# A nanobody against a plasmid stabilization protein

A water-shy leucine lies between two glutamates on one face of a helix in our target, a plasmid stabilization protein from unclassified Candidatus Aminicenantes. The binder is a nanobody. All structures and binding effects here are computed rather than measured, and they may be mistaken.

Target sequence: MNSPEKSWRISRVANEARRAIEALDLKTQEKILRALESLQKDPFPKNVKKIKGKEDIFRLRVGNFRIYFRIASSSRCVEIVLFDQRGAIKNKILERF

Starting nanobody: EVQLVESGGGLVQPGGSLRLSCAASGRTFSRYNLGWFRQAPGQEREFVALIKKNASSTDYSDSAKGRFTISRDNAKNTVYLQMNSLKPEDTGVYFCAAIDLREGFKRYWGQGTQVTVSS

Structure prediction before any mutation:
């Protein structure tokens, strides 16, 4: 069986997440951007976990940071919904998604 | 979108200097954080230097710090990398990059310019 198409697109970065990433120092920002690029190749690496109780939300861990995203498999799109430093986001905020 | 074209690469002896340039076409050059990356054969592309869109801060890899200087001229739509005290391990293809997160994630790359440091 041939390998499926592996190309994914990050179609959106939520404004709050974008601003948080842009506020990081440049070395840290680059680390985050490399992680985003890897999601475009495979949105389910081993450092990704599904968020309990949220069917469409996944978490990618990068050092002390967490990237929360949705998957739209039919369009092969990834939507970045939140960006957080290790455990700072409360469950109440995640319920908006 | 932005198109990036690097120049200034070449063959240089150890201890020598080169200045790389990256000319950008497009209306909003000043909006991008910019960087230089390099790739040696068989290696992943690695970060060398980064500069913020307003030139308010720069950052360097450990191997570049103290020897390389990134700068930008928004009037000329150009980013530069001054490379001094070059070493054989600096050999590789050097790429200019522009980063945008406003309409999804986009990183734009140039075609690269070869730098070879050899006796």
């Amino acid at each position: 069986m041939n390998s499926p198409e592996k190309s994914w697109r990050i179609s959106r970065v939520a404004n709050e997440a974008r601003r948080a990433i842009e506020a990081l120092d440049l070395k840290t920002q680059e680390k985050i951007l490399r992680a985003l690029e890897s999601l475009q190749k495979d949105p389910f690496p081993k450092n990704v976990k599904k968020i309990k109780g949220k069917e469409d939300i996944f978490r990618l861990r990068v050092g002390n940071f967490r990237i929360y995203f949705r998957i739209a498999s039919s369009s092969r799109c990834v939507e970045i919904v939140l960006f957080d430093q290790r455990g700072a986001i409360k469950n109440k905020i995640l319920e908006r998604f | 979108e932005v198109q990036l074209v690097e120049s200034g690469g070449g063959l240089v002896q150890p201890g020598g200097s080169l200045r790389l340039s990256c000319a950008a076409s497009g209306r909003t050059f000043s909006r991008y954080n910019l960087g230089w990356f390099r790739q040696a054969p068989g290696q992943e592309r690695e970060f060398v230097a980064l500069i913020k869109k307003n030139a308010s801060s720069t950052d360097y890899s450990d191997s570049a710090k103290g020897r390389f200087t990134i700068s930008r001229d928004n009037a000329k739509n150009t980013v530069y990398l001054q490379m001094n005290s070059l070493k054989p391990e600096d050999t590789g293809v050097y790429f200019c990059a522009a980063i945008d997160l406003r309409e999804g994630f986009k990183r734009y790359w140039g075609q690269g310019t070869q730098v070879t440091v050899s006796s």

Numbering runs sequentially along each chain, without an antibody scheme. Substitutions are always in the binder, and each mutant is compared with the working design, the best one so far.

At the start, the binder's CDR2 loop covers target Leu26, and its framework meets target Lys27, Glu30 and Arg34. CDR3 stretches across target Leu33, that central leucine, toward the loop holding Ile10.

## CDR2 and the margins of CDR3

The first mutant combines K53N and K106R. Lys53 only grazes target Glu22, and Lys106 has no lasting contact. What the pair does, in the prediction, is boost binding. Neither new residue holds a steady contact with the target, so the contacts do not explain the gain. Both substitutions enter the working design.

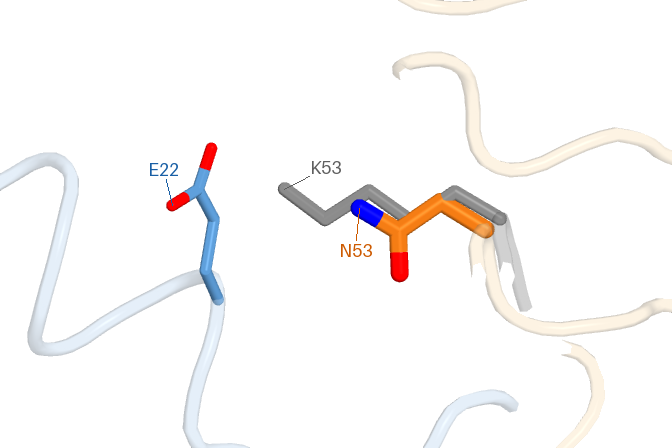
K53N near target Glu22, with the old side chain gray, the new one orange and the target's residues blue. Here and below, any dashes link polar atoms that lie close in one sampled model; the text goes by what most predictions agree on, which may be fewer bonds.

Next come K52N, where the lysine brushes target Glu22 and Leu26, and G104S, where the glycine skims the target loop from Ile10 to Val13. Grafting them onto the working design leaves its predicted grip about the same. Asn52 rests against target Leu26 and the Ser104 backbone hydrogen-bonds to target Gln40, but binder Phe105 loses its backbone bond to target Ile10. Gains and losses may cancel, and neither substitution is kept.

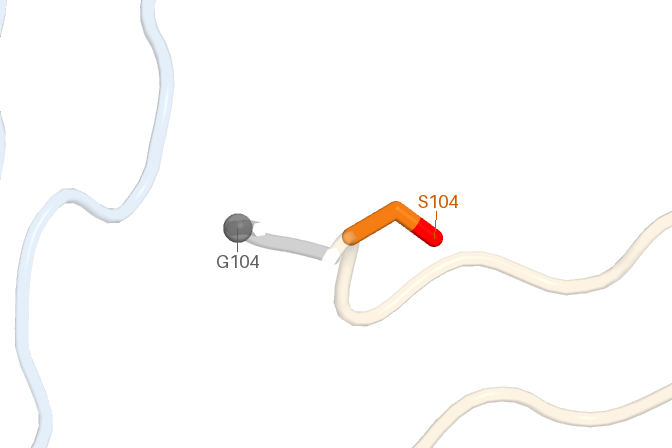
G104S, with the old binder laid onto the new pose and no target residue close enough to draw.

K52R replaces the same lysine, alongside S57Y, whose serine lightly touches target Leu26. With these in the binder, the model suggests a likely better binder. Arg52 lies against target Glu22 and hydrogen-bonds to its backbone, while Tyr57 just reaches it. Binder Asn33 switches its hydrogen bond from target Gln29 to Glu22, and binder Glu44 gains a salt bridge with target Arg34. Arginine's long reach and hydrogen-bond donors plausibly suit this spot, though the credit cannot be divided. Both substitutions are carried forward.

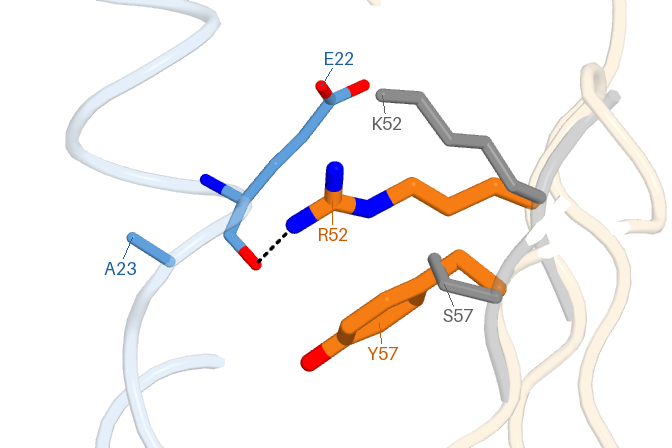
K52R and S57Y beside target Glu22 and Ala23, with the old binder laid onto the new pose.

## CDR3 along the helix, with its neighbors

N33M removes the asparagine bonded to target Glu22. Its partner, R107H, removes an arginine that forms salt bridges with target Glu30 and Glu37 and leans on Leu33. Given these, the model expects greatly diminished binding. It cannot place the binder reliably, so there are no new contacts to read. Methionine is a poor hydrogen bonder and histidine is short and mostly neutral, so both acidic patches may lose their partners.

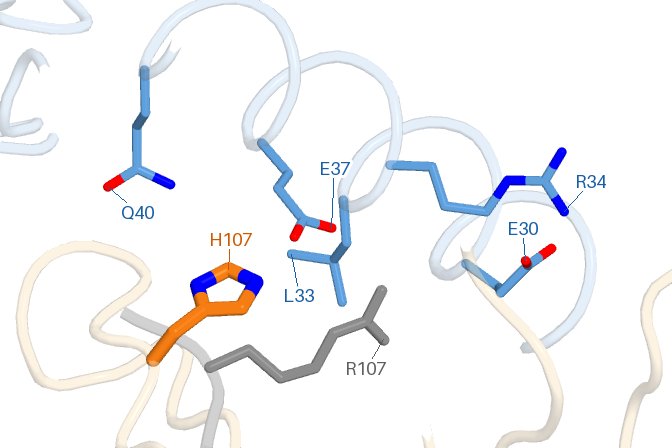
R107H with target Glu30, Leu33, Arg34, Glu37 and Gln40.

R102G and F105N both alter CDR3. Arg102 lies against target Arg18 despite their like charges. Phe105 nestles among target Ile10, Leu33, Leu36, Glu37 and Gln40, and shares a backbone hydrogen bond with Ile10. What this pair does is sharply reduce predicted binding. No trustworthy pose emerges. A small polar asparagine probably fills the largely hydrophobic pocket badly, and glycine may also make the loop floppier.

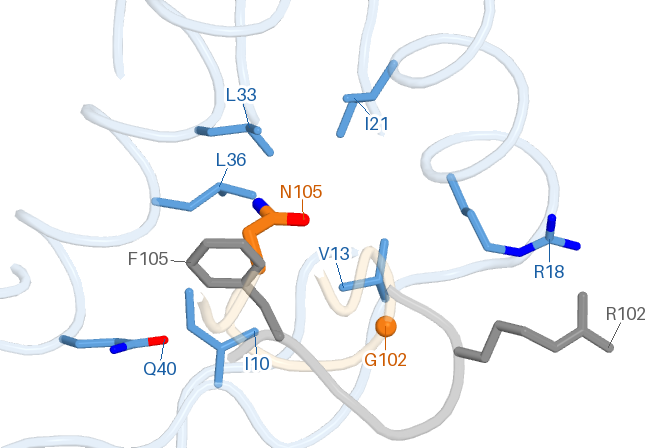
F105N and R102G laid onto the earlier design's pose, with target Ile10, Arg18, Leu33 and Leu36 among the residues drawn.

F105L puts an aliphatic side chain in that pocket, while R52S takes away the arginine holding target Glu22. Grafting these on loosens the modelled grip greatly. Leu105 keeps the backbone bond but misses target Leu33 and Gln40. Ser52 settles against target Leu26, the pose shifts, and binder Asn33 also lets go of Glu22. Weakening two separate anchors at once may explain the size of the loss.

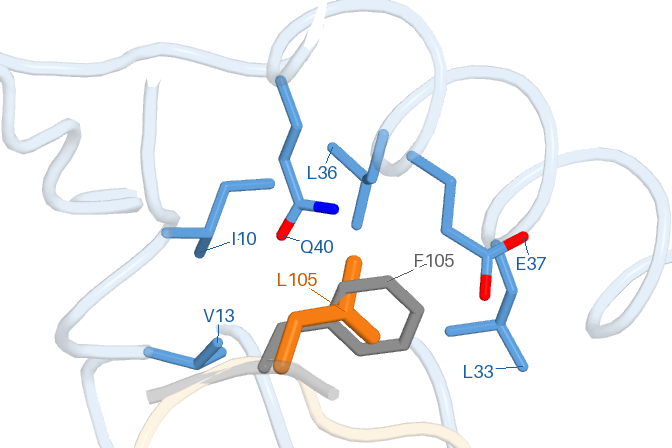
F105L with target Ile10, Val13, Leu33, Leu36, Glu37 and Gln40.

N33D changes the hydrogen-bonding partner of target Glu22, and F105V changes the ring in the pocket. This mutant is likely a poorer binder than the working design, by the model's account. Asp33 puts a negative charge near Glu22, which should repel it. Val105 touches target Ile10 and Leu36 but falls short of Leu33, and its backbone bonds to Gln40 instead of Ile10. Either substitution could contribute.

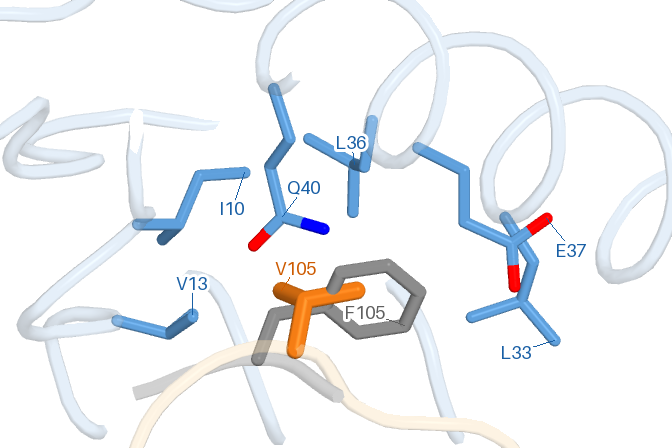
F105V with target Ile10, Leu33, Leu36 and Gln40 among the residues drawn.

Tyr57 only brushes target Glu22, whereas Arg107 bridges target Glu30 and Glu37. Given Y57R and R107I, the model expects diminished binding. Arg57 merely skims target Glu22, Ala23 and Leu24. Ile107 touches target Glu37 but has no charge to offer it, so the missing salt bridges are a likely cause.

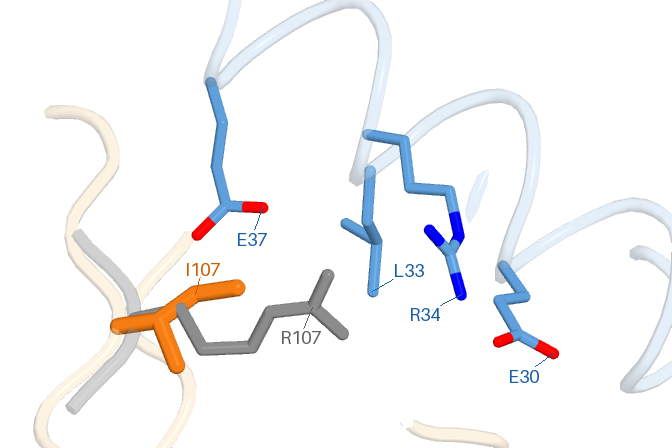
R107I with target Glu30, Leu33, Arg34 and Glu37.

## The Leu26 end and the Ile10 end

R52P replaces the arginine at target Glu22, and G104S again replaces the glycine beside the target's Ile10 loop. What they do together is cut predicted binding steeply. Pro52 touches target Leu26, the Ser104 backbone bonds to target Gln40, and the pose shifts. Binder Asn33 loses target Glu22, and binder Glu44 loses target Arg34. G104S appeared earlier in a neutral mutant, so suspicion falls on proline, which cannot donate arginine's hydrogen bond and may distort CDR2.

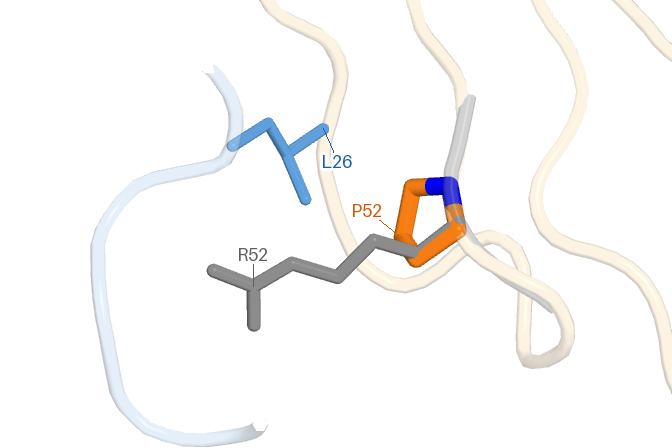
R52P beside target Leu26, with the old binder laid onto the new pose.

D59H changes an aspartate resting on target Leu26, and F105V again replaces the pocket's phenylalanine. Grafting them onto the working design loosens its computed grip. His59 keeps the Leu26 contact, while Val105 retains only target Ile10 and Leu36. Both valine mutants fall behind, which suggests that valine is too small here, although it is never tested alone.

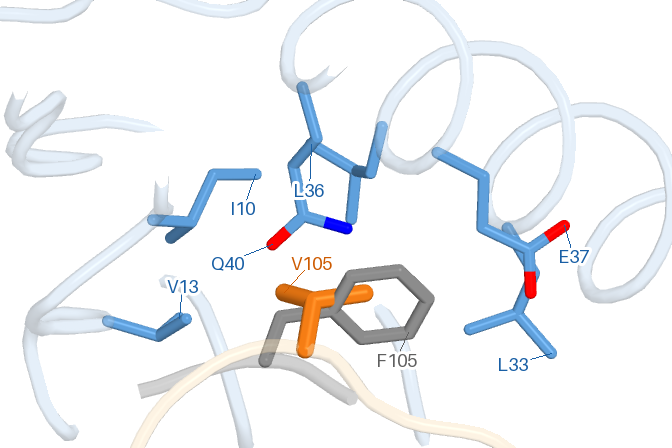
F105V with target Ile10, Val13, Leu33, Leu36, Glu37 and Gln40.

L50H and L101A replace leucines: Leu50 lies on target Leu26, and Leu101 against target Arg18 and Glu22. The prediction is of a much poorer binder. Both new residues keep those partners, but the pose shifts. Binder Phe105 gains target Val13, Arg18 and Ile21 and loses its backbone bond to Ile10. Alanine may leave a gap that the ring slides toward, and polar histidine may suit Leu26 less well.

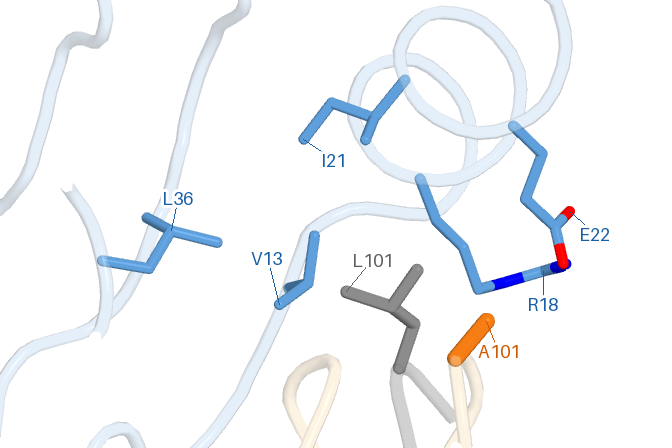
L101A with target Val13, Arg18, Ile21, Glu22 and Leu36.

## Around Leu33 and Arg18

L101I reshapes the leucine beside target Arg18 and Glu22, while R107W replaces the arginine spanning target Glu30 and Glu37. Given both, the model expects far weaker binding. It finds no dependable arrangement for the complex. Tryptophan is bulky and cannot form salt bridges, and isoleucine, which branches nearer the backbone, may fit differently from leucine.

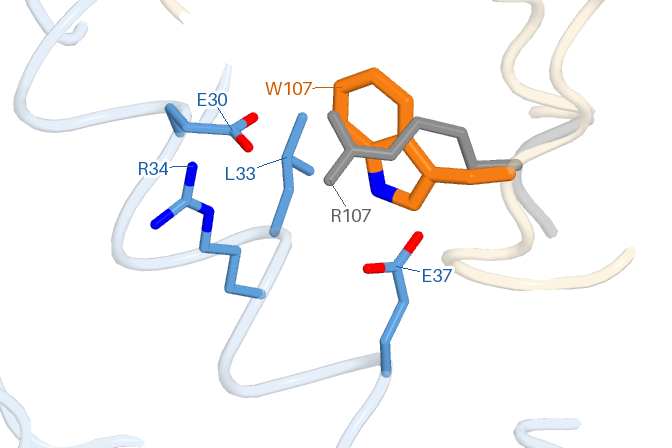
R107W laid onto the earlier design's pose, with target Glu30, Leu33, Arg34 and Glu37.

R106Y changes a residue with no steady target contact, and R107H again changes the partner of those glutamates. What this does is reduce predicted binding substantially. Tyr106 just grazes target Arg9. His107 touches target Leu33 and hydrogen-bonds to Glu37, but both salt bridges are gone. A neutral hydrogen bond seems a poor replacement, though losing the charge at position 106 may matter too.

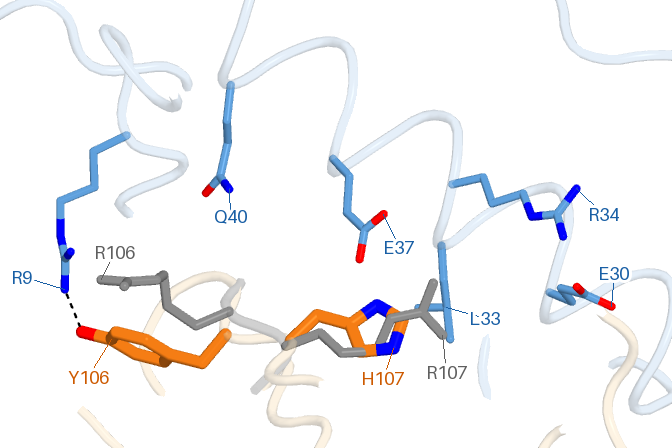
R107H and R106Y with target Arg9, Glu30, Leu33 and Glu37 among the residues drawn.

I99F enlarges a side chain lying on target Leu33, and E103Y replaces one that barely reaches target Ser11. Grafting on these aromatic rings loosens the predicted grip. Each keeps its predecessor's contact, but binder Asn33 loses its hydrogen bond to target Glu22. The added bulk may nudge neighboring residues, although the contacts give no firm explanation.

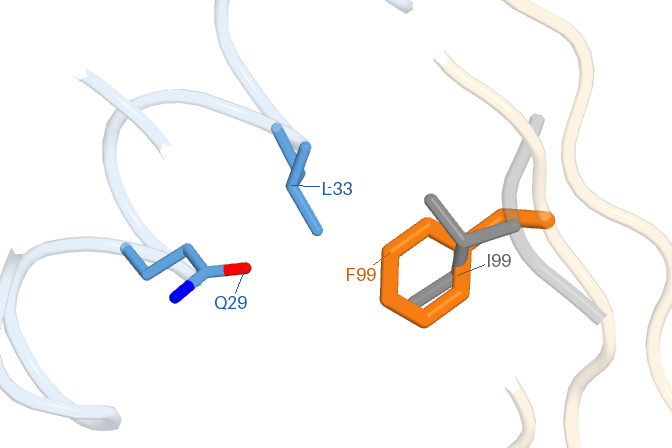
I99F with target Gln29 and Leu33.

L50V shortens the leucine on target Leu26, and L101R replaces the one against target Arg18 and Glu22. This is likely a far poorer binder, in the model's view. Its placement is too uncertain to interpret. Arginine could pair with Glu22, but it would also bring positive charge close to Arg18, and valine may cover Leu26 less fully.

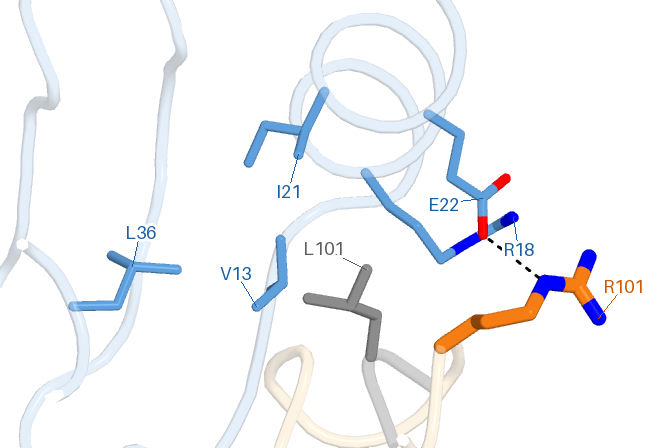
L101R with target Val13, Arg18, Ile21, Glu22 and Leu36.

N33Y replaces the asparagine bonded to target Glu22, and G104I replaces the glycine skimming the target's Ile10 loop. Given these, the model expects severely diminished binding. No convincing pose is found. Both add considerable bulk, so crowding is a reasonable guess, and isoleucine may also restrict the bend of CDR3.

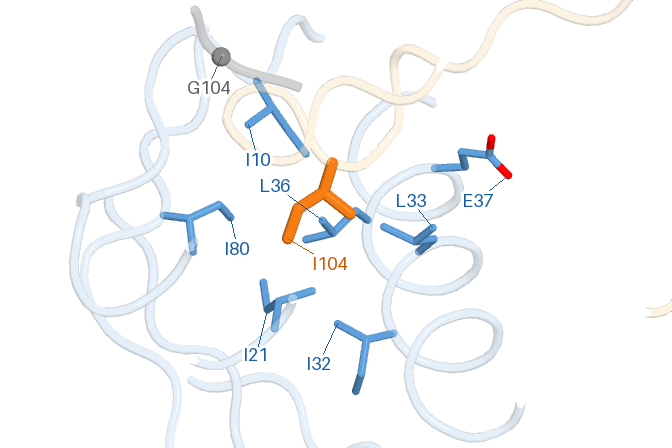
G104I laid onto the earlier design's pose, with target Ile10, Ile21, Leu33 and Leu36 among the residues drawn.

## What this target wants from a binder

The best design overall carries K52R, K53N, S57Y and K106R. It is predicted to bind far better than the starting nanobody, and its interface is modelled with confidence.

Final nanobody: EVQLVESGGGLVQPGGSLRLSCAASGRTFSRYNLGWFRQAPGQEREFVALIRNNASYTDYSDSAKGRFTISRDNAKNTVYLQMNSLKPEDTGVYFCAAIDLREGFRRYWGQGTQVTVSS

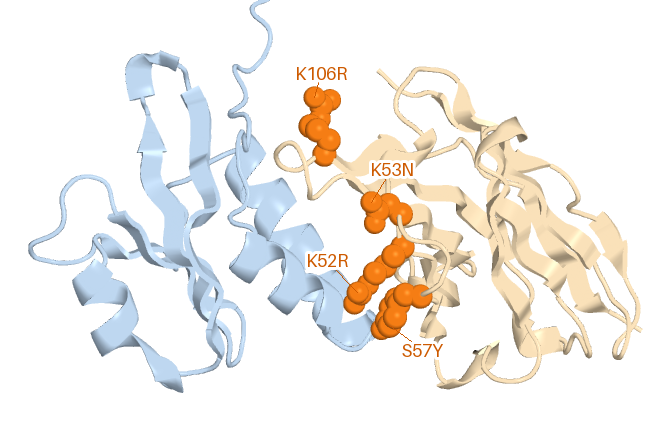
The whole final complex, with the target pale blue, the binder pale orange and the side chains that differ from the start as orange spheres.

Substitutions always come in pairs here, so preferences at single positions are inferences. The predictions favor a large hydrophobic ring at binder position 105, filling the pocket of target Ile10, Leu33 and Leu36 while its backbone bonds to Ile10. Beside it, they favor Arg107, which can lie over target Leu33 and pair with both Glu30 and Glu37.

At target Glu22, they favor hydrogen-bond donors: a long arginine at binder position 52 and a compact, neutral asparagine at 33. Medium-sized aliphatic residues suit the surfaces between, with binder Leu50 on target Leu26, Ile99 on target Leu33 and Leu101 beside target Arg18. The framework contributes too, through Phe47 on target Leu26 and Glu30, and Glu44 and Arg45 at target Arg34.

The predictions argue against shrinking Phe105, removing the charge at 107, putting serine or proline at 52, or setting an acid beside target Glu22. Extra bulk at binder positions 33, 99 and 104, and replacing either Leu50 or Leu101, also appear only in mutants expected to bind less well.